Designing a nanobody against a DUF1492 domain-containing protein

The surface this nanobody covers on its target, a DUF1492 domain-containing protein, is mostly helical, with short loops in between. It is rich in acidic side chains, mixed with polar and hydrophobic ones. All structures and binding effects described here are computed, and it would take experiments to confirm them.

Target sequence: MTTKEYLGQISRLNRMINNKLTEIAQLKDMAASISAPQNGERVQTTPNFDKIGTKYAKIDEMERKIDGMVDELVDKKEKIIQQIDSMEDENTYNILFARYIEKKTFEVIATEMKYSWRQVVRLHGTALKQFEKKYGEVYLNQ

Starting nanobody: QVQLQESGGGLVQPGGSLRLSCAASGTISNIYSLGWYRQAPGKERELVASINIFGSTYYAESVEGRFTISRDNVKNTLYLQMNSLKPEDTAMYYCRDRPYGSWGQGTQVTVSS

The predicted pose of the binder on its target:
């Protein structure tokens, strides 16, 4: 994949993580509705307790599986962010951080860095080349 | 906006050690990257070390193995432990919230016999 596509994965990973966190929230709502307060513990039948326990076990298993997927996605995102953080050139770090981590437009970046829009575009091109020189072996042949 | 103030510089002999501190006016636990920079006379400011929100560190080749960056999120303080100091490490040292933090006044480190 290209350098731009590799760095663009941060946005995709963020979206996937948010979707998985939404799934976890829905599972917690389901678990909370099972745990709704009951007045006393005098209403007991063996089939009812077995079904409640089975539903809790299924929800818990699904939550743990999704937590594991979230951890893997976060690890992938952290690796790319660490690679950006390792860039020594100040303009390169600032451009890549603003563009790919914060998802800012070149117009916003130009305003905040006090550069012209044209200069930001040039700096972005330079930043991609510097990143590729340092990390291109990680992704270019994929 | 968190404000950062450098301290701990001084005069030290070659081979000596110093520990720089960077005291924050507020919480640093949510800052994506914190860095130590240095500027020698007549040189441009350069990144020496950084530590990101995940605890991962980066070191310039010239200081790797000799310097250690760390942070204490309870005290809101960033540290730079500098060992085996060389005359070439003589510079004004700055800490900074990356990428948007302001530059402070810095702390002078002078390595001389």
């Amino acid at each position: 994949m290209t350098t731009k596509e590799y760095l663009g994965q941060i946005s995709r990973l963020n979206r996937m993580i948010n979707n998985k966190l939404t799934e976890i929230a829905q599972l917690k709502d389901m678990a909370a509705s099972i745990s709704a307060p009951q007045n006393g513990e005098r209403v007991q039948t063996t089939p009812n307790f077995d079904k409640i326990g089975t539903k809790y076990a299924k929800i818990d298993e699904m939550e743990r599986k999704i937590d594991g997927m979230v951890d893997e996605l976060v690890d992938k995102k952290e690796k790319i962010i660490q690679q950006i953080d390792s860039m020594e050139d100040e303009n390169t770090y600032n451009i890549l951080f603003a563009r790919y981590i914060e998802k800012k437009t070149f117009e916003v970046i130009a305003t905040e860095m006090k550069y012209s829009w044209r200069q930001v575009v040039r700096l972005h091109g330079t930043a991609l080349k510097q990143f590729e020189k340092k990390y291109g072996e990680v992704y270019l042949n994929q | 906006q968190v404000q950062l103030q450098e301290s701990g510089g001084g005069l030290v002999q070659p081979g000596g050690s110093l520990r720089l501190s960077c005291a924050a006016s507020g919480t640093i636990s949510n800052i994506y990257s914190l860095g130590w920079y240095r500027q020698a006379p007549g040189k441009e400011r350069e990144l020496v070390a950084s530590i990101n929100i995940f605890g991962s560190t980066y070191y310039a080749e010239s200081v790797e193995g000799r310097f250690t960056i760390s942070r204490d999120n309870v005290k809101n303080t960033l540290y730079l432990q500098m060992n085996s100091l060389k005359p070439e490490d003589t510079a004004m040292y700055y800490c900074r919230d990356r990428p948007y933090g302001s530059w402070g006044q810095g702390t002078q480190v002078t390595v001389s016999s």

Residues are numbered sequentially along each chain, not by an antibody scheme. CDR1, CDR2 and CDR3 are the nanobody's binding loops. Each mutant is made from, and compared with, the best design so far, called the parent sequence.

1. What do T57S, R98Y and P99R do together? In CDR2, the T57 backbone hydrogen bonds to target Q82. In CDR3, R98 forms a salt bridge with target D85, bonds to the backbone of D85 and M87 and rests on Y93, while P99 lies against target Y93, N94 and F97. Prediction: computed binding goes down, and the parent stays. The mutant has no reliable pose, so contacts cannot show which mutation is responsible.

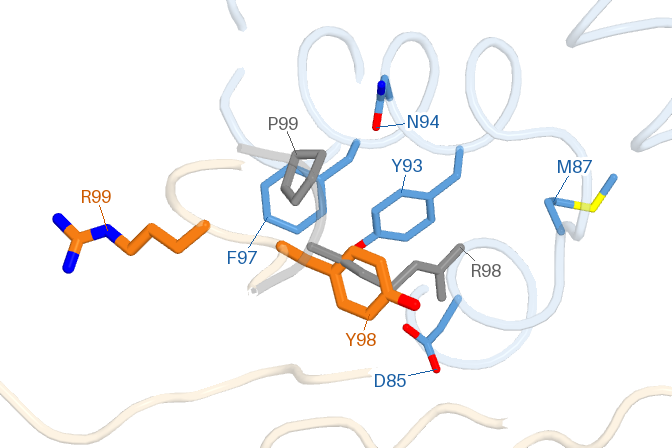
P99R and R98Y laid onto the parent's pose, with old side chains gray, new ones orange, and target D85, M87, Y93, N94 and F97 blue. Here and below, any dashes link polar atoms that lie close in one sampled model; the text counts only contacts that most of the models share.

2. What happens with Y100S? This CDR3 tyrosine leans on target E102 and hydrogen bonds to both E102 and K104. Prediction: the mutant scores far below the parent and is dropped. Its placement on the target is uncertain, but serine may simply be too small to cover the surface the ring does.

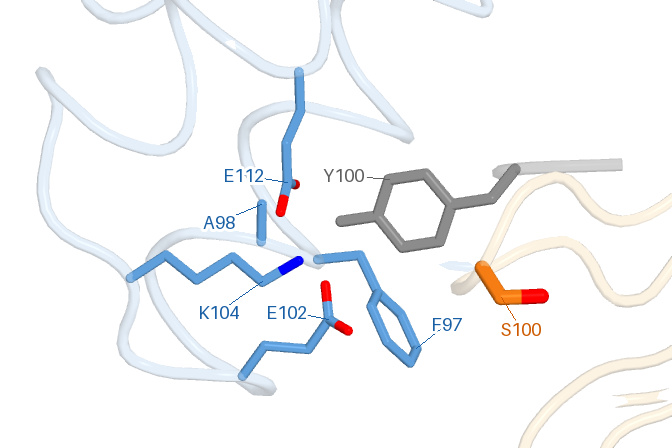
Y100S beside target F97, A98, E102, K104 and E112.

3. How does P99R fare alone? The proline touches target Y93, N94 and F97. Prediction: computed binding goes up, and P99R joins the parent sequence. The arginine still lies against target Y93 and F97, and adds a hydrogen bond to N94 and salt bridges to E102 and E112. Pairing with these acids probably outweighs the like charge of nearby target K104. Mutant 1 thus concealed a useful mutation.

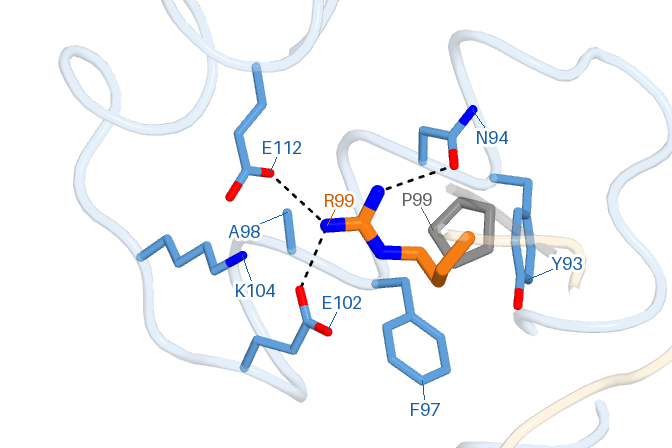
P99R among target Y93, N94, F97, E102, K104 and E112.

4. What does S56T, an added methyl group in CDR2, do? The serine rests against target Q82. Prediction: the mutant is expected to bind more weakly, so the parent stands. Threonine touches the same glutamine, while binder Y100 loses its hydrogen bond to target K104. The local contacts do not explain the decline.

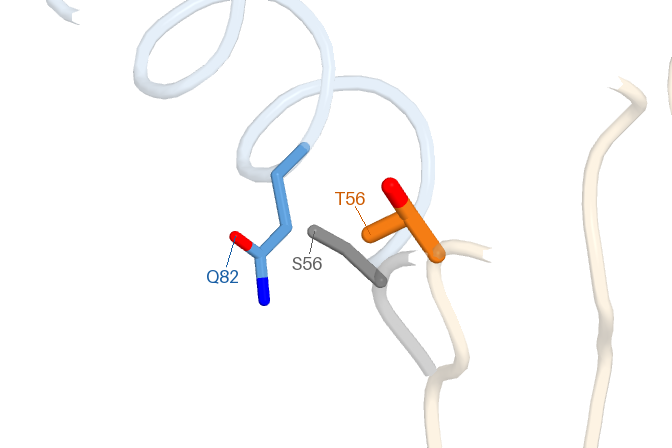
S56T next to target Q82.

5. What about Y100L? The parent's tyrosine hydrogen bonds to target E102 and K104. Prediction: this mutant scores above the parent and replaces it. Leucine nestles against target N94, E112 and M113, and the backbones of binder L100 and R98 both gain hydrogen bonds to target N94. Taken with Y100S, this suggests that well-placed hydrophobic bulk matters more here than a hydroxyl group.

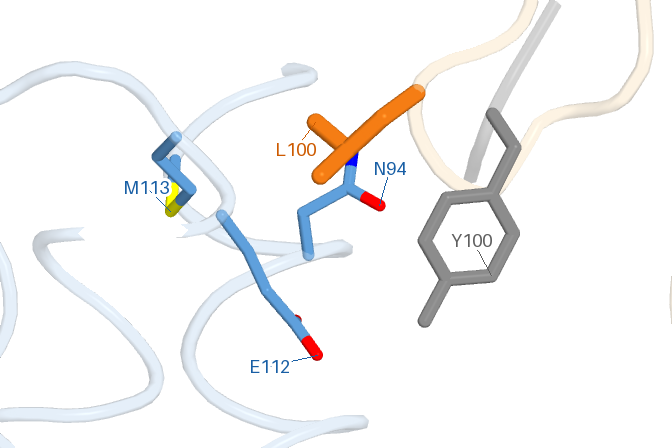
Y100L with target N94, E112 and M113, the parent laid onto the mutant's pose.

6. How does R98N change things? In this parent, the arginine pairs with target E90, lies on Y93, and hydrogen bonds to the backbone of D85 and M87; its own backbone bonds to target N94. Prediction: computed binding goes down sharply, and R98 stays. No dependable pose emerges. Short, neutral asparagine presumably cannot reach the target's backbone and its acid together.

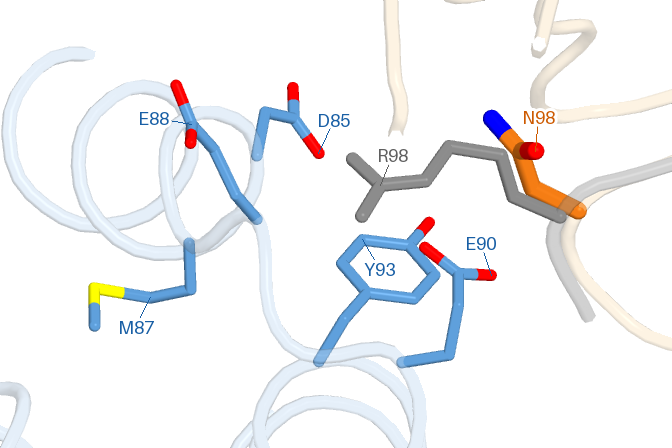
R98N laid onto the parent's pose, near target D85, M87, E88, E90 and Y93.

7. What comes of S33N in CDR1? The serine only grazes target Y93. Prediction: computed binding is essentially unchanged, and the parent keeps serine. Asparagine hydrogen bonds to target D85 and Y93 and sits against the Y93 ring. The new bonds may only repay the cost of taking polar groups out of water.

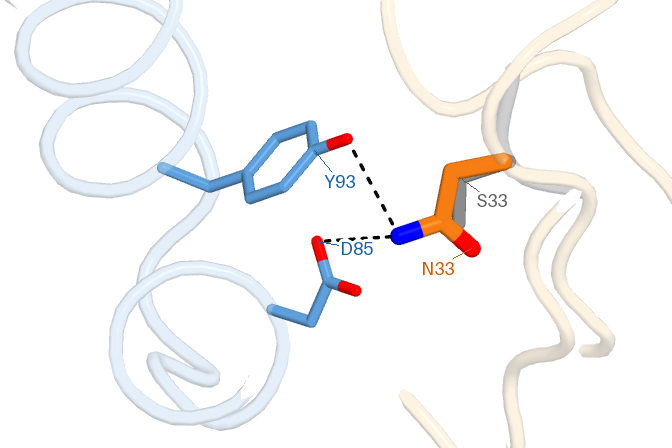
S33N with target D85 and Y93.

8. What if Y32H, S50Y and S56T come together? In CDR1, Y32 touches target I81 and F97. In CDR2, S50 brushes target D85, and S56 contacts and hydrogen bonds to target Q82. Prediction: the mutant is predicted to bind more tightly, and all three mutations carry forward. H32 keeps target F97 and bonds to D85, Y50 lies over target D85 and S86 and bonds to the S86 backbone, and T56 does what serine did. Nearby, binder N52 and F54 gain contacts, while binder Y58 and R99 lose some. Since S56T alone was unfavorable, the gain probably comes from position 32, position 50 or both.

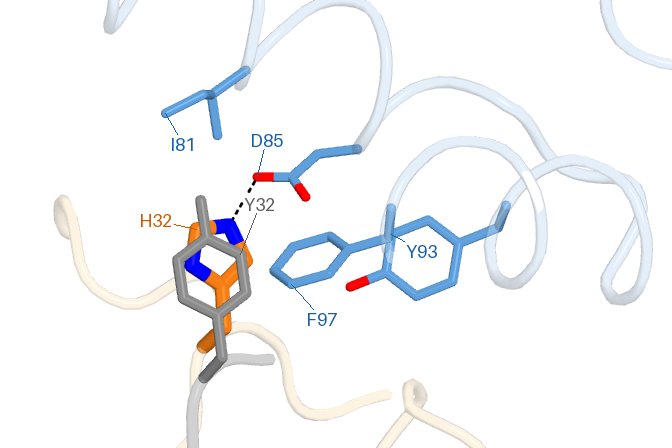
Y32H beside target I81, D85, Y93 and F97.

9. How do H32F, Y50S and L100R fare as a set? H32 engages target D85 and F97, Y50 covers target D85 and S86, and L100 sits against target N94, E112 and M113. Prediction: the set scores far below the parent and is discarded. F32 touches target I81, D85 and F97 without a hydrogen bond, S50 hardly reaches the target, and R100 trades leucine's contacts for a salt bridge to target E102. That bridge apparently cannot offset the losses, though no single mutation can be blamed.

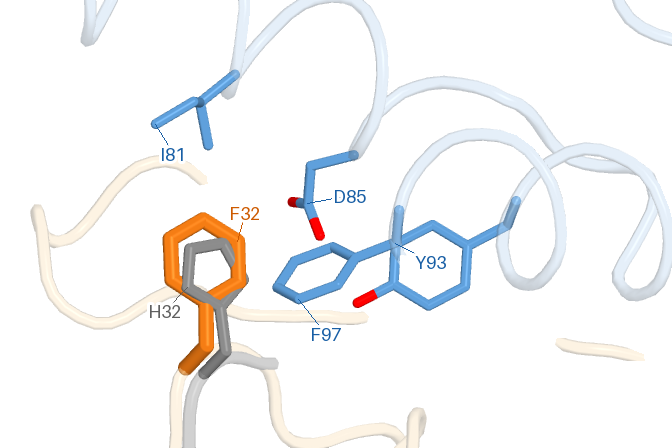
H32F with target I81, D85, Y93 and F97.

10. What do S29A, S33N and L34I do in CDR1? S29 and L34 make no lasting contact, and S33 just brushes target Y93. Prediction: computed binding goes up, making this the new parent sequence. N33 bonds to the backbone of target D85 and rests on Y93, while A29 and I34 stay off the interface. Binder Y58 shifts its hydrogen bonding from target E88 to Q82. S33N was neutral in an earlier parent, so its companions may shape the loop, or the changed surroundings may suit it better.

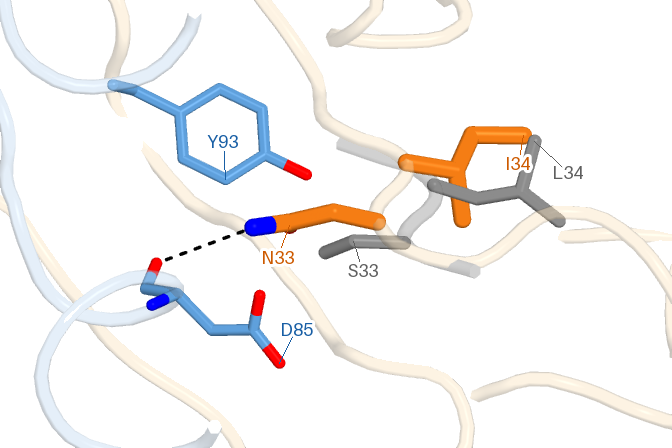
S33N and L34I near target D85 and Y93.

11. What happens with R98K, one positive residue for another? The arginine now hydrogen bonds to the backbone of target D85, M87 and E88, alongside its contacts with E90, Y93 and N94. Prediction: the mutant is expected to bind far more weakly, and arginine remains. The lysine version has no trustworthy pose. Charge alone seems insufficient, probably because arginine's flat guanidinium group can bond to more partners at once than lysine's single amine.

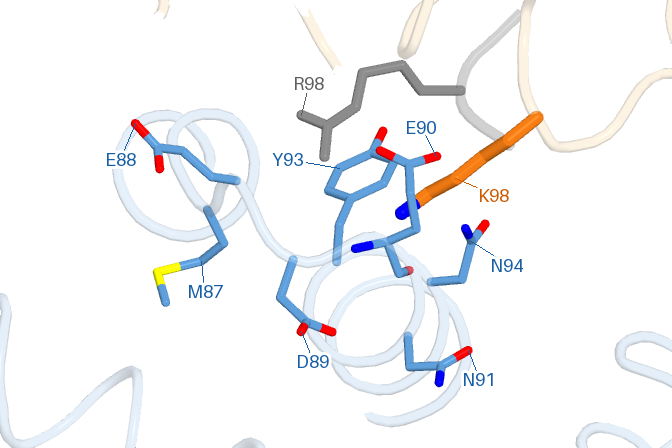
R98K laid onto the parent's pose, with target M87, E88, E90, Y93 and N94.

12. What follows from N33I, F54R and R96Y? N33 contacts target D85 and Y93, F54 in CDR2 lies on target E78, I81 and Q82, and R96 in CDR3 forms a salt bridge with target E90. Prediction: computed binding goes down steeply, and none is kept. The nanobody adopts a different pose, with R54 pairing with target D75, Y96 against target I24, K28 and E63, and I33 without a steady partner. Removing several anchors together likely undermines the original fit.

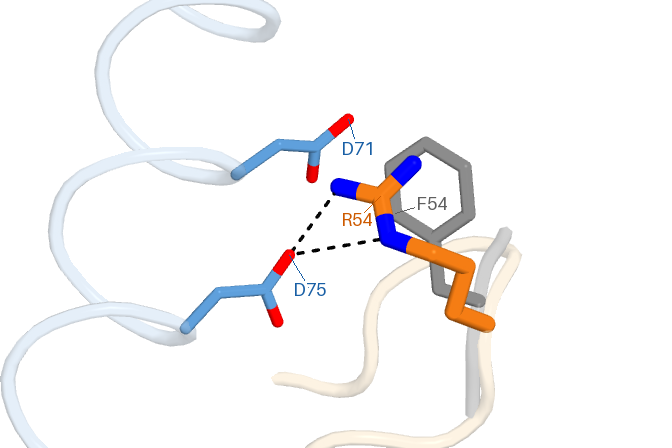
F54R with target D71 and D75, the parent laid onto the mutant's pose.

13. Does Y50H make a difference? The tyrosine rests on target S86 and hydrogen bonds to its backbone. Prediction: the mutant scores about level with the parent, which keeps Y50. Histidine only skims target D85 and S86, suggesting that tyrosine's contacts contribute little in this parent.

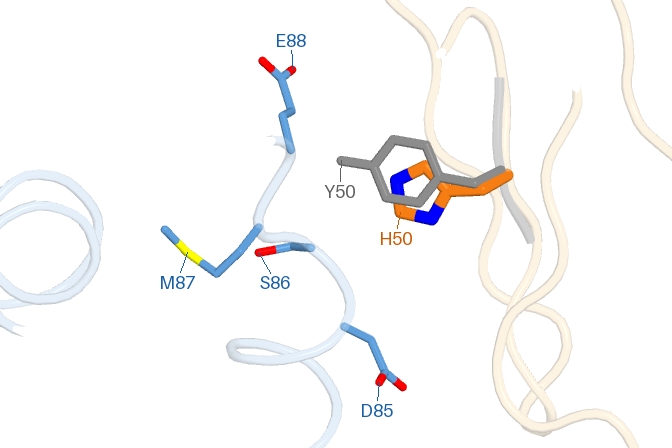
Y50H beside target D85, S86, M87 and E88.

14. And Y58H, also in CDR2? This tyrosine hydrogen bonds to the side chain and backbone of target Q82 and touches S86. Prediction: computed binding holds about steady, and Y58 stays. Histidine instead contacts and bonds to target E88, amid small gains and losses elsewhere. One set of polar contacts appears to substitute for another.

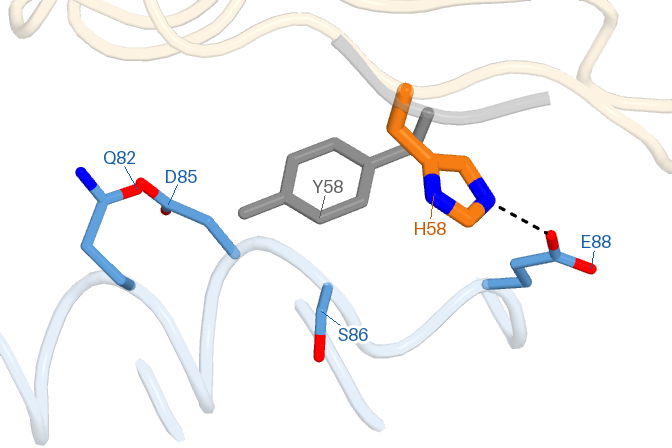
Y58H among target Q82, D85, S86 and E88.

15. What is the effect of I28L, H32Y and L100R? I28 in CDR1 has no regular partner, H32 engages target D85 and F97, and L100 contacts target N94, E112 and M113. Prediction: this mutant is predicted to bind much more weakly and is set aside. L28 stays off the target and Y32 reproduces histidine's contacts, but R100 finds no stable partner, and binder N33 and N52 lose contacts. Losing leucine is a plausible cause, shared with mutant 9, although L100R is never tested alone.

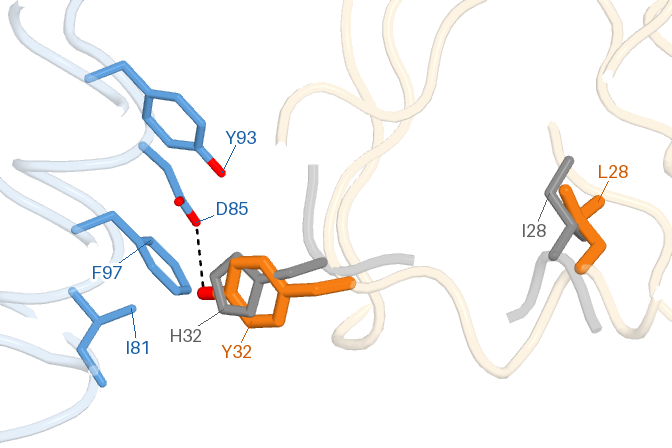
H32Y and I28L with target I81, D85, Y93 and F97.

16. How does CDR3 respond to R98H, R99T and L100N? R98 grips the target's backbone and E90, R99 pairs with target E102 and E112, and L100 lies against target N94, E112 and M113. Prediction: the mutant scores far below the parent, which is retained. No clear pose is found. Giving up two positive charges and a hydrophobic side chain probably leaves the loop poorly matched to this acidic surface.

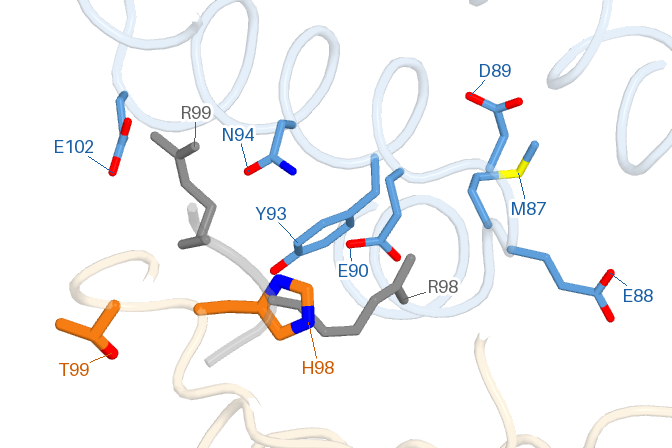
R98H and R99T laid onto the parent's pose, near target M87, E88, E90, Y93, N94 and E102.

17. What does F54M do? The phenylalanine ring lies across target E78, I81 and Q82. Prediction: computed binding goes down by a wide margin, so F54 stays. Methionine still touches target E78 and I81 but not Q82. Some CDR2 contacts appear, while binder H32 and N33 lose their hydrogen bonds to target D85. A rigid ring may seat the nanobody on this helix better than a flexible chain does.

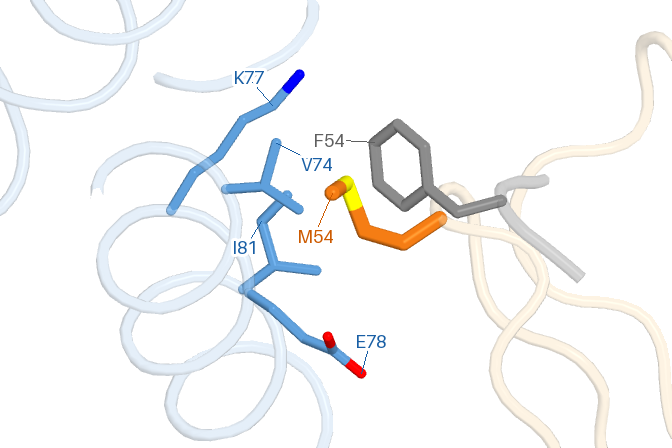
F54M with target V74, K77, E78 and I81, the parent laid onto the mutant's pose.

The best design overall is mutant 10, which carries S29A, Y32H, S33N, L34I, S50Y, S56T, P99R and Y100L. Its computed binding is far above that of the starting nanobody, and its interface is predicted with confidence.

Final sequence: QVQLQESGGGLVQPGGSLRLSCAASGTIANIHNIGWYRQAPGKERELVAYINIFGTTYYAESVEGRFTISRDNVKNTLYLQMNSLKPEDTAMYYCRDRRLGSWGQGTQVTVSS

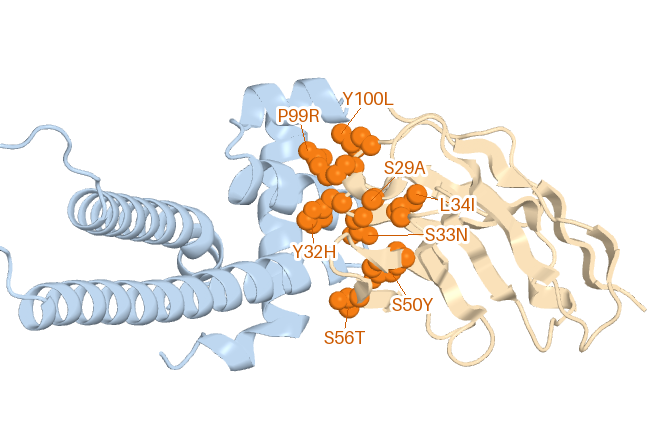
The whole final complex, with the target pale blue, the binder pale orange, and side chains that differ from the start as orange spheres.

What does this target want from a binder? The predictions favor a CDR3 with two adjacent arginines followed by a hydrophobic residue. R98 ties together the target's backbone and E90, R99 reaches target E102 and E112, and L100 fits against target N94, E112 and M113. Binder R96 and framework Y37 also engage target E90, though neither is tested alone.

In CDR2, the predictions favor phenylalanine at 54, lying on the target helix around I81. In CDR1, the best design offers hydrogen bonds to target D85 from positions 32 and 33, though their separate worth is unresolved. Binder positions 50 and 58 are more forgiving, each accepting tyrosine or histidine. The results argue against replacing R98, even with lysine, against methionine at 54, and against serine or probably arginine at 100. On this acidic surface, positive charge appears to help only where the side chain also fits.